# Nanobody design against a manganese ABC transporter ATP-binding protein

The target, a manganese ABC transporter ATP-binding protein from Pseudomonadota: MAPLSVKDLSCRYTRQNNYALRDISFTAKAGTITGVLGPNGAGKSTFLKSILDLLPHEGSVKFFDGTLAKNRQKIAYIPQRSSVDWDFPVSALDVCLMGLYPRIGWLRRISKAHKEEAMHYLEQVKLQDFAHRQIGALSGGQQQRVFMARALAQQAELFLLDEPMAGVDQKTQTLLFDLFSDLKQKGKTMLIIHHNLQAASAHFDHILLLNQTLVAQGAPEQALSEDAINRAYSPIEA

The starting nanobody, numbered sequentially along its chain: DVQLQASGGGSVQAGGSLRLSCVASQNIRSFGFMGWYRQVPGSQRERVALIAEDSTLYAGSVEGRFTISRDNAKNSIYLQMNNLKPEDSAVYYCRAHRRTSYWGQGTQVTVSS

Predicted structure:
């Protein structure tokens, strides 16, 4: 069964007839990386939030042939870094440990073995030396890798990432894309909101090209055809 | 009406560099994207590079060698062309897209071996 199946998803701005998103249908194939691309204001983050039931929407969304609530343990969400409170008094290790709760239960005490497990995930993203560092004191690239470590600790099957490359240097972007490739080889499925069109053919198996509607989708060369780009990157009038 | 004026073409030996410029008569922030295309006589015009406000896309044959950029204050886009090859010889056109496309008249680039 597909990790994610979206049918006729629409989302309106509050108290308006204007749609932020209209009639989007898409099914993620297991073990693939899907990129969500489009101009600013295209509704890319709204799409991700709507499928996570964080915004009211029309249409249906299924995860692994079931509901979000039933499958939440299998789904890791990595928000935009700009939406996170980096002043909160937690360390990188604390954030990574939060990934264990869906598997061990919210009322369980965190053992020494759990801390060692979390350190292992931090090591996978090369942050073991910063485990005690407060999250706001980390670089943007390090902050992003902490969230990846948390998602790895959850052992999710579906990863939903909102602009994971925004504001990080090229070296960190390469590390993150290599990590995504490794996860794909392990059969994991990813939906990644991404900004730069140039990355598409190198890193994504499937593209959703959005501008409030699904303008095109498919393999990168098909979804980023001349006609699709013309339609997606035409300014929208109110 | 939108006017686009391309310049910066010329002749250069293989391995050389050129920088193309395209000046728009309107605020370039009003376009969904701008870009560079090229055409060899007898062939279809092909996309070389495009730039949206926050994204770029290059043809595979020029990736790593060409860089598109924009300067909003000068209403201009540029194409920095490095390590030029004879197969890069063509007429280069700038394009601006809103609901329809506007094209410059082109500038000739000739790369000799």
């Amino acid at each position: 069964m597909a990790p994610l199946s979206v049918k006729d998803l629409s989302c309106r701005y509050t108290r308006q007839n204007n749609y932020a998103l209209r009639d989007i249908s898409f099914t993620a194939k297991a073990g693939t990386i899907t990129g969500v691309l489009g101009p600013n204001g295209a509704g890319k983050s709204t799409f991700l939030k709507s499928i996570l039931d964080l915004l009211p929407h029309e249409g249906s969304v299924k995860f692994f042939d079931g509901t979000l609530a039933k499958n939440r343990q299998k789904i890791a969400y990595i928000p935009q870094r700009s939406s996170v409170d980096w002043d909160f008094p937690v360390s990188a290790l604390d954030v990574c440990l939060m990934g264990l709760y869906p598997r061990i239960g919210w009322l369980r005490r965190i053992s020494k073995a759990h801390k060692e497990e979390a350190m292992h995930y931090l090591e996978q993203v090369k942050l073991q030396d910063f485990a005690h560092r407060q999250i706001g004191a980390l670089s943007g690239g390090q902050q992003q890798r902490v969230f990846m470590a948390r998602a790895l600790a959850q052992q999710a099957e579906l990863f939903l990432l909102d602009e994971p490359m925004a504001g990080v240097d090229q070296k960190t972007q390469t590390l993150l894309f290599d990590l995504f490739s490794d996860l794909k080889q392990k059969g994991k499925t990813m939906l990644i909101i991404h900004h730069n069109l140039q990355a598409a053919s190198a890193h994504f198996d499937h593209i959703l090209l959005l501008n409030q509607t699904l303008v095109a989708q498919g393999a990168p060369e098909q979804a980023l055809s001349e006609d699709a780009i013309n339609r997606a990157y035409s300014p929208i009038e109110a | 009406d939108v006017q686009l004026q391309a310049s910066g073409g010329g002749s250069v030996q293989a391995g050389g560099s050129l920088r193309l410029s395209c000046v728009a008569s309107q605020n370039i922030r009003s376009f969904g994207f701008m870009g560079w295309y090229r055409q060899v006589p007898g062939s279809q015009r092909e996309r070389v590079a495009l730039i949206a406000e926050d994204s770029t896309l290059y043809a595979g044959s020029v990736e790593g060698r060409f860089t598109i950029s924009r300067d909003n204050a000068k209403n201009s886009i540029y194409l920095q062309m490095n390590n030029l090859k004879p197969e890069d010889s063509a007429v280069y056109y700038c394009r601006a897209h809103r609901r329809t496309s506007y094209w410059g008249q082109g500038t000739q680039v000739t790369v000799s071996s």

All structures and effects on binding described here are computed, not measured.

## Trial 1: S30R/F33N

S30R/F33N, in CDR1, is predicted to improve binding and becomes the parent. Phe33 packs against the target's Ile229, whereas Asn33 hydrogen-bonds to the target's Asn230. Residue 30, as serine or arginine, only grazes the target's Pro235. Elsewhere, the binder's Glu53 gains contacts with target Pro39 and Asn40, while its Thr56 and His97 lose hydrogen bonds. The benefit cannot be assigned to either change alone.

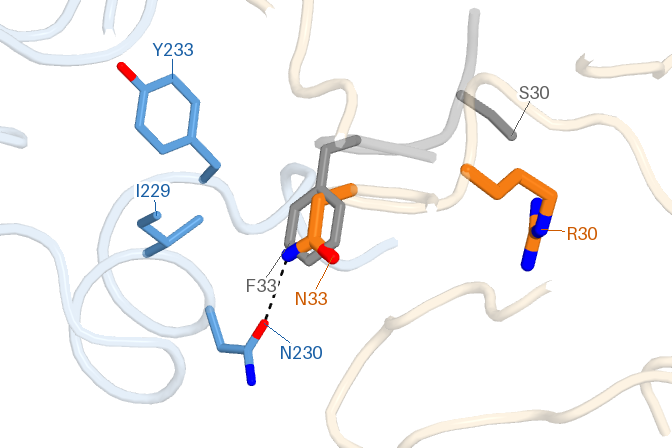
F33N and S30R beside Ile229, Asn230 and Tyr233, with old side chains in gray, new ones in orange and target residues in blue. Here and below, any dashes link polar atoms that lie close in one sampled model; the text follows the consensus of the predictions, so the two can differ.

## Trial 2: F31I/L50F

The modelled interaction gets weaker with F31I/L50F. In CDR1, Ile31 loses the faint contact Phe31 makes with the target's Pro235. In CDR2, Leu50 rests on the target's Ile229, and Phe50 extends that packing to Leu197 and Tyr233. However, the binder's Ser55 loses its hydrogen bond to the backbone of target Leu197, so the larger ring may disturb the neighboring fit.

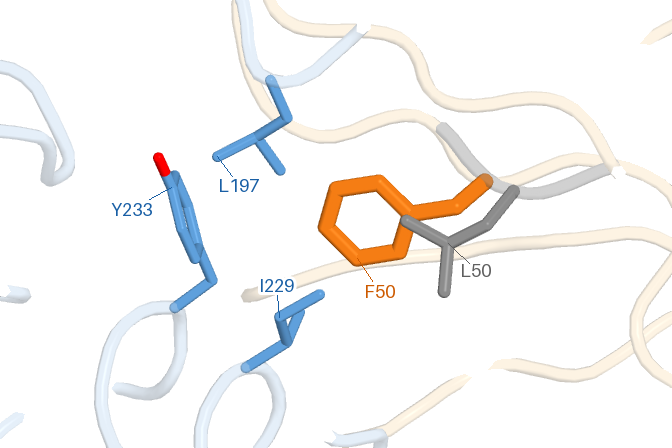
L50F with the target's Leu197, Ile229 and Tyr233.

## Trial 3: G32D/R98Y

G32D/R98Y is predicted to be severely damaging, and no reliable binding pose emerges. In the parent, Gly32 in CDR1 lightly brushes the target's Tyr233, Ser234 and Pro235, while Arg98 in CDR3 packs on that proline. There may be little room for an aspartate where glycine sits, though exchanging a flexible arginine for a rigid ring could also be responsible.

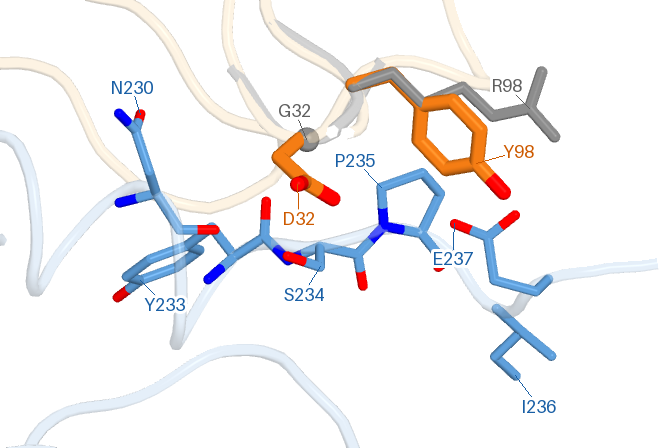
G32D and R98Y overlaid on the parent's pose, near target Asn230 and Tyr233 through Glu237.

## Trial 4: L50K/E53Y

L50K/E53Y, in CDR2, is predicted to impair binding greatly, leaving the complex without a dependable model. Lysine puts a charge where Leu50 meets the target's hydrophobic Ile229. Tyrosine replaces Glu53, which lies against the target's Pro39 and Asn40 and hydrogen-bonds to the Asn40 backbone. Either a partly buried charge or the loss of that carboxylate could be costly.

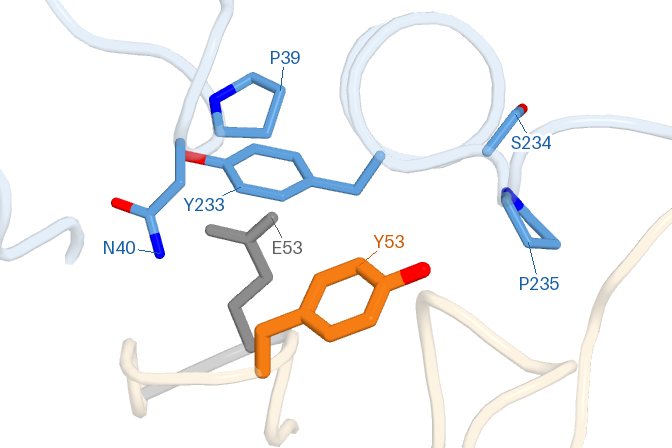
E53Y superposed on the parent's pose, with target Pro39, Asn40 and Tyr233.

## Trial 5: S55D/L57Y

With S55D/L57Y, the modelled interaction becomes much weaker and the binder's placement is uncertain. In the parent's CDR2, Ser55 hydrogen-bonds to the backbone of target His195 and Leu197, and Leu57 packs on target Leu197 and Gln198. A small hydroxyl suits such a close approach to the main chain, so aspartate may fit poorly. Tyrosine may also be too bulky for the leucine's site.

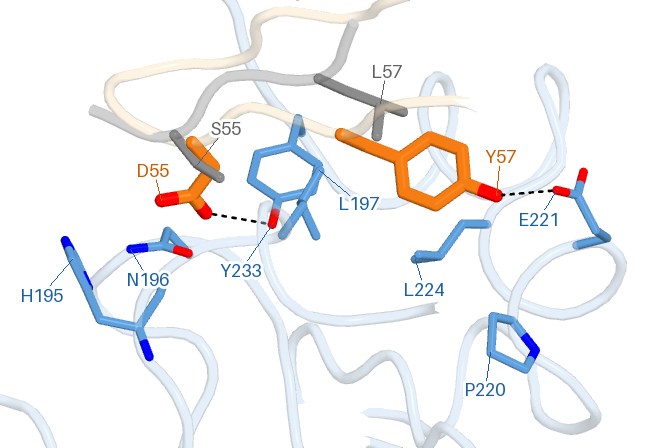
S55D and L57Y near target His195, Leu197, Leu224 and Tyr233.

## Trial 6: E53D/S55Y

E53D/S55Y is predicted to be strongly deleterious, again without a trustworthy pose. Asp53 keeps the charge of Glu53 but is a methylene shorter, and may fall short of the target's Asn40. Tyr55 puts a large ring where serine nestles against the target backbone at His195 and Leu197. Crowding seems plausible, but the two effects cannot be separated.

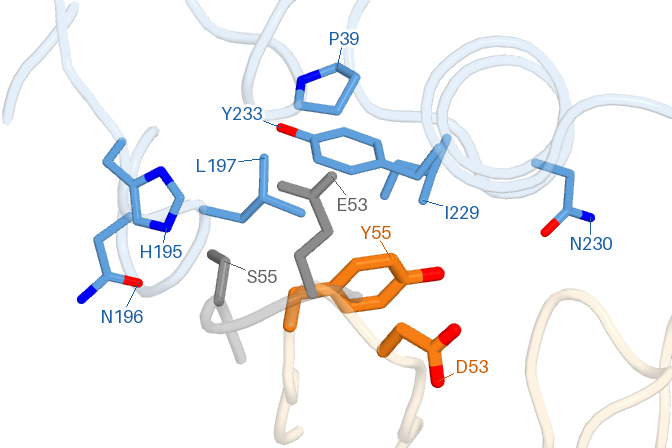
S55Y and E53D among target residues including Pro39, His195, Leu197 and Tyr233.

## Trial 7: R30T/Y58H

R30T/Y58H is predicted to be beneficial and is carried forward as the parent. In CDR2, Tyr58 packs on the target's Gln198 and bonds to it through the binder's main chain. His58 keeps that bond and replaces the packing with a further hydrogen bond, a natural pairing of imidazole and amide. Thr30, like Arg30, hardly reaches the target's Pro235, making histidine the likelier, though unproven, contributor. The binder's Asn33 also picks up packing on target Ile229, while its Tyr37 loses a hydrogen bond to target Glu226.

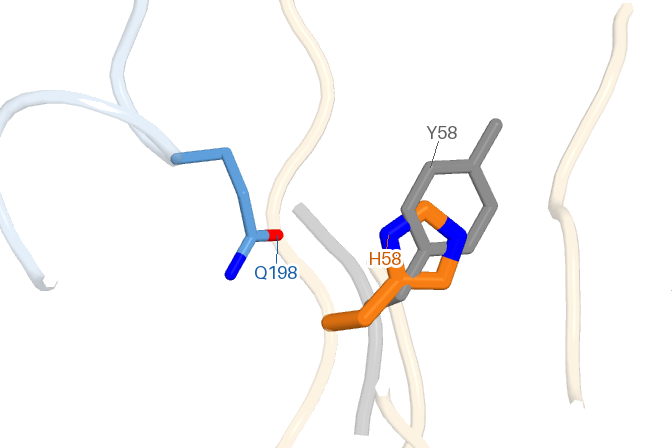
Y58H beside the target's Gln198.

## Trial 8: T30Y/L57V

T30Y/L57V is predicted to impair binding substantially. Tyr30 stays at the fringe, by the target's Pro235. Leu57 packs on target Leu197, Gln198 and Leu224, but the shorter valine no longer reaches Leu224. The binder's Asn33 and Arg47 also lose contacts with target Ile229 and Leu224, respectively, although its Tyr37 regains the bond to Glu226. Looser hydrophobic packing is a reasonable inference, without excluding an effect of Tyr30.

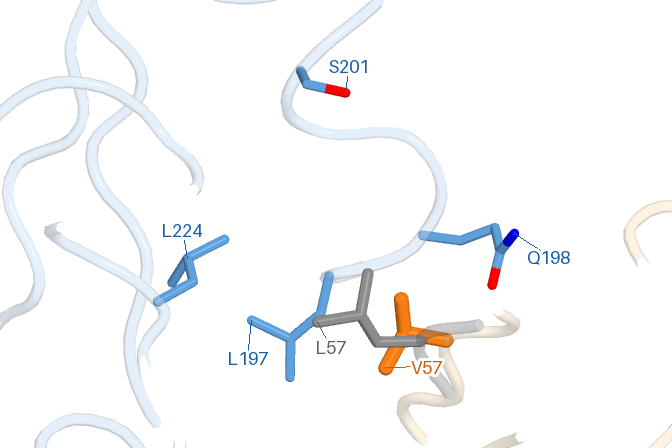
L57V with target Leu197, Gln198, Ser201 and Leu224.

## Trial 9: E53N/R95L

The modelled interaction weakens sharply with E53N/R95L, and no convincing pose is found. In the parent, Arg95 in CDR3 forms a salt bridge with the target's Glu226 and a hydrogen bond to its Asn230. Leucine can supply neither. Asparagine, meanwhile, is neutral and shorter than Glu53, which packs against target Pro39, Asn40 and Tyr233.

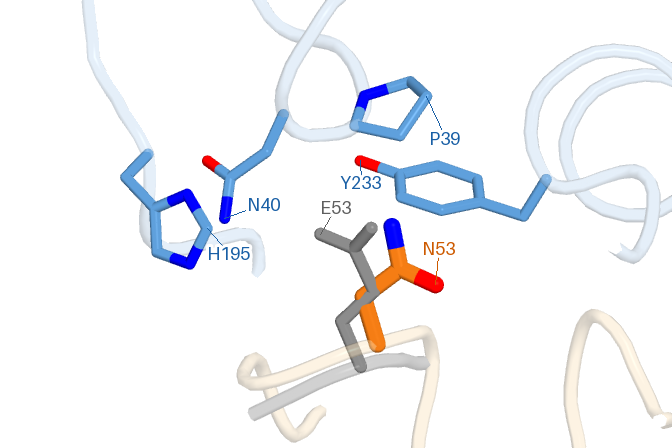
E53N near target Pro39, Asn40, His195 and Tyr233.

## Trial 10: L50K/E53D

L50K/E53D is predicted to be highly damaging, and the binder cannot be placed with confidence. Lysine again replaces the leucine on the target's Ile229, this time with an acid retained at binder position 53. Keeping that charge is not enough, perhaps because Lys50 is unacceptable, because glutamate's reach toward target Asn40 matters, or both.

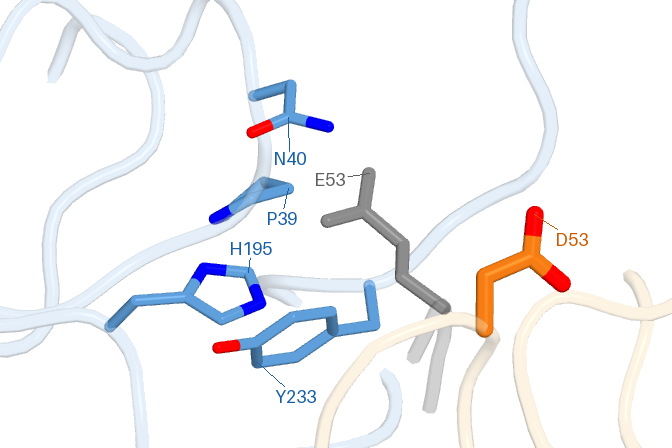
E53D laid onto the parent's pose, beside target Pro39, Asn40, His195 and Tyr233.

## Trial 11: N33F/H97R

The modelled interaction gets stronger with N33F/H97R, which becomes the parent. Restoring Phe33 gives up asparagine's hydrogen bond to the target's Asn230 for broader packing across its Glu226, Ile229 and Asn230. In CDR3, Arg97 keeps histidine's packing on Asn230 and adds a salt bridge to target Asp227. The framework's Tyr37 and Arg47 recover their bonds to target Glu226, though the binder's Arg95 loses its bond to Asn230.

A long, basic side chain suits this acidic helix. Since leaving and restoring Phe33 both accompany predicted gains, its value may depend on its neighbors, or the partner changes may supply the benefit.

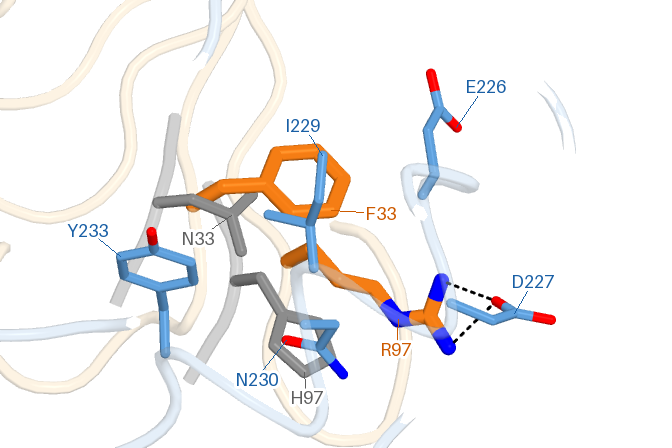
N33F and H97R against target Glu226, Asp227, Ile229 and Asn230.

## Trial 12: D54F/L57V

D54F/L57V is predicted to be very deleterious and yields no credible pose. Asp54 in CDR2 packs on and hydrogen-bonds to the target's His195, a polar pairing that phenylalanine cannot reproduce. Valine also shortens the side chain resting on target Leu197 and Gln198. Because L57V features in trial 8 too, Phe54 need not be the main cause.

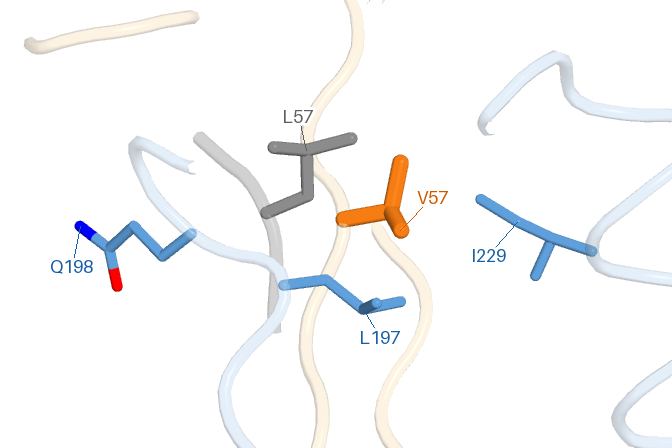
L57V near target Leu197, Gln198 and Ile229.

## Trial 13: E53Y/L57Y

For E53Y/L57Y, the modelled interaction is far weaker, with no reliable arrangement of the two chains. The parent's Glu53 now hydrogen-bonds to both the backbone and side chain of target Asn40, while its Leu57 rests on target Leu197 and Gln198. The tyrosines may be too broad for either site.

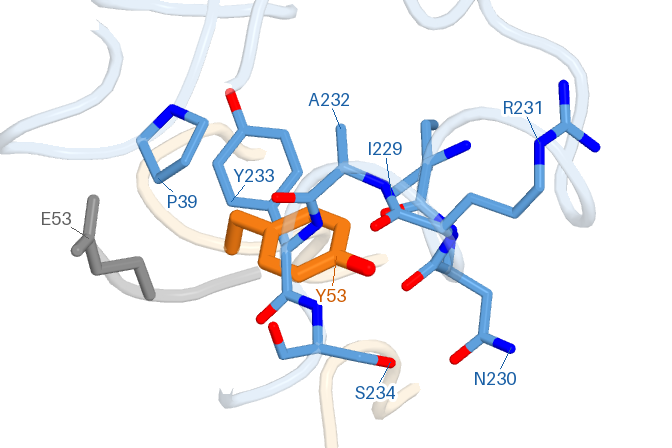
E53Y overlaid on the parent's pose, near target Pro39 and Ile229 through Ser234.

## Trial 14: T56G/R95G

T56G/R95G is predicted to impair binding severely, and the pose is no longer well defined. Thr56 in CDR2 makes a backbone-to-backbone hydrogen bond with the target's Gln198. Glycine could keep that bond, but its flexibility may loosen the segment. Gly95 necessarily forfeits the salt bridge to target Glu226, which is the more direct explanation.

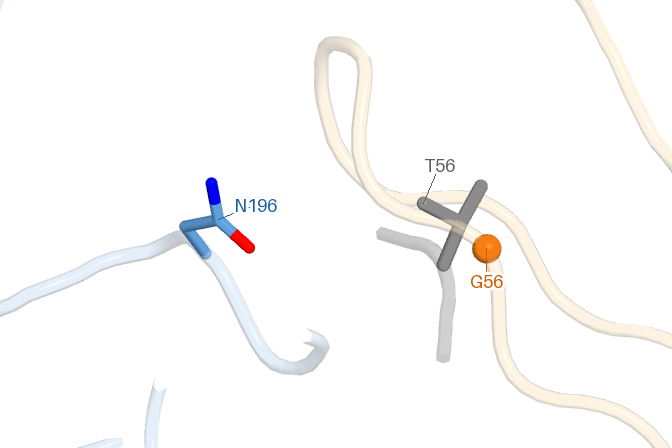
T56G beside the target's Asn196.

## Trial 15: L57H/R95P

L57H/R95P is predicted to be strongly damaging and gives no dependable pose. Histidine brings a polar ring to Leu57's packing site on target Leu197 and Gln198. Proline removes Arg95's salt bridge to target Glu226, as leucine and glycine do, and may also distort the base of CDR3.

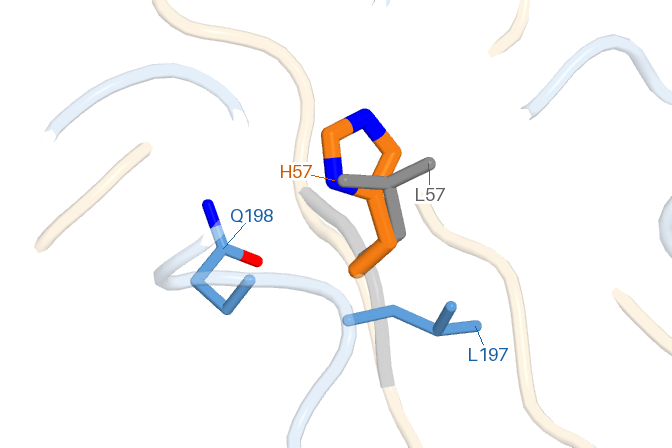
L57H superposed on the parent's pose, with target Leu197 and Gln198.

## The best design and what the target favors

The best design comes from trial 11: DVQLQASGGGSVQAGGSLRLSCVASQNIRTFGFMGWYRQVPGSQRERVALIAEDSTLHAGSVEGRFTISRDNAKNSIYLQMNNLKPEDSAVYYCRARRRTSYWGQGTQVTVSS

It differs from the start by S30T/Y58H/H97R, with Phe33 restored. It is predicted to bind far better, and its interface is modelled with confidence.

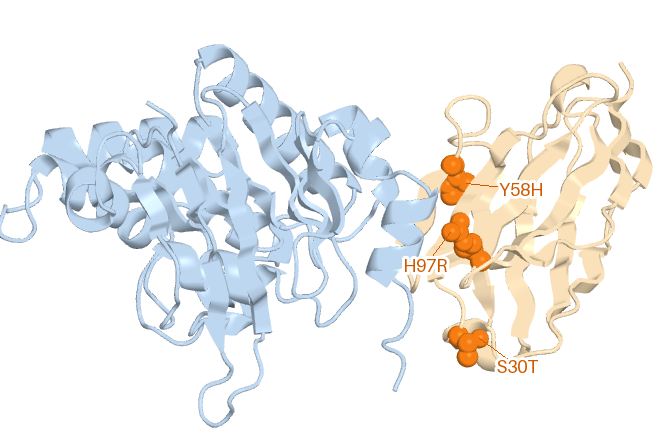
The final complex, with the target in pale blue, the binder in pale orange and side chains that differ from the start as orange spheres.

The predictions favor basic binder residues against the target's acidic helix: Arg47 and Arg95 at Glu226, supported by a hydrogen bond from Tyr37, and Arg97 at Asp227. Beside them, the target's Ile229 and Tyr233 take nonpolar packing from the binder's Phe33, Leu50 and Ala52, although asparagine also serves at position 33.

In CDR2, they favor a close fit: long, acidic Glu53 at target Pro39 and Asn40, Asp54 at target His195, and small Ser55 against the target backbone. Around the target's Leu197 and Gln198, Leu57 supplies packing, while the Thr56 backbone, His58 and framework Glu63 hydrogen-bond to the glutamine.

Because every change comes with a partner, the cautions are provisional. The predictions argue against replacing Glu53, Leu57 or Arg95, enlarging Gly32 or Ser55, and putting a charge or ring at position 50. Extra contact alone does not ensure a predicted gain, and the models favor side chains matched to their site in length and chemistry.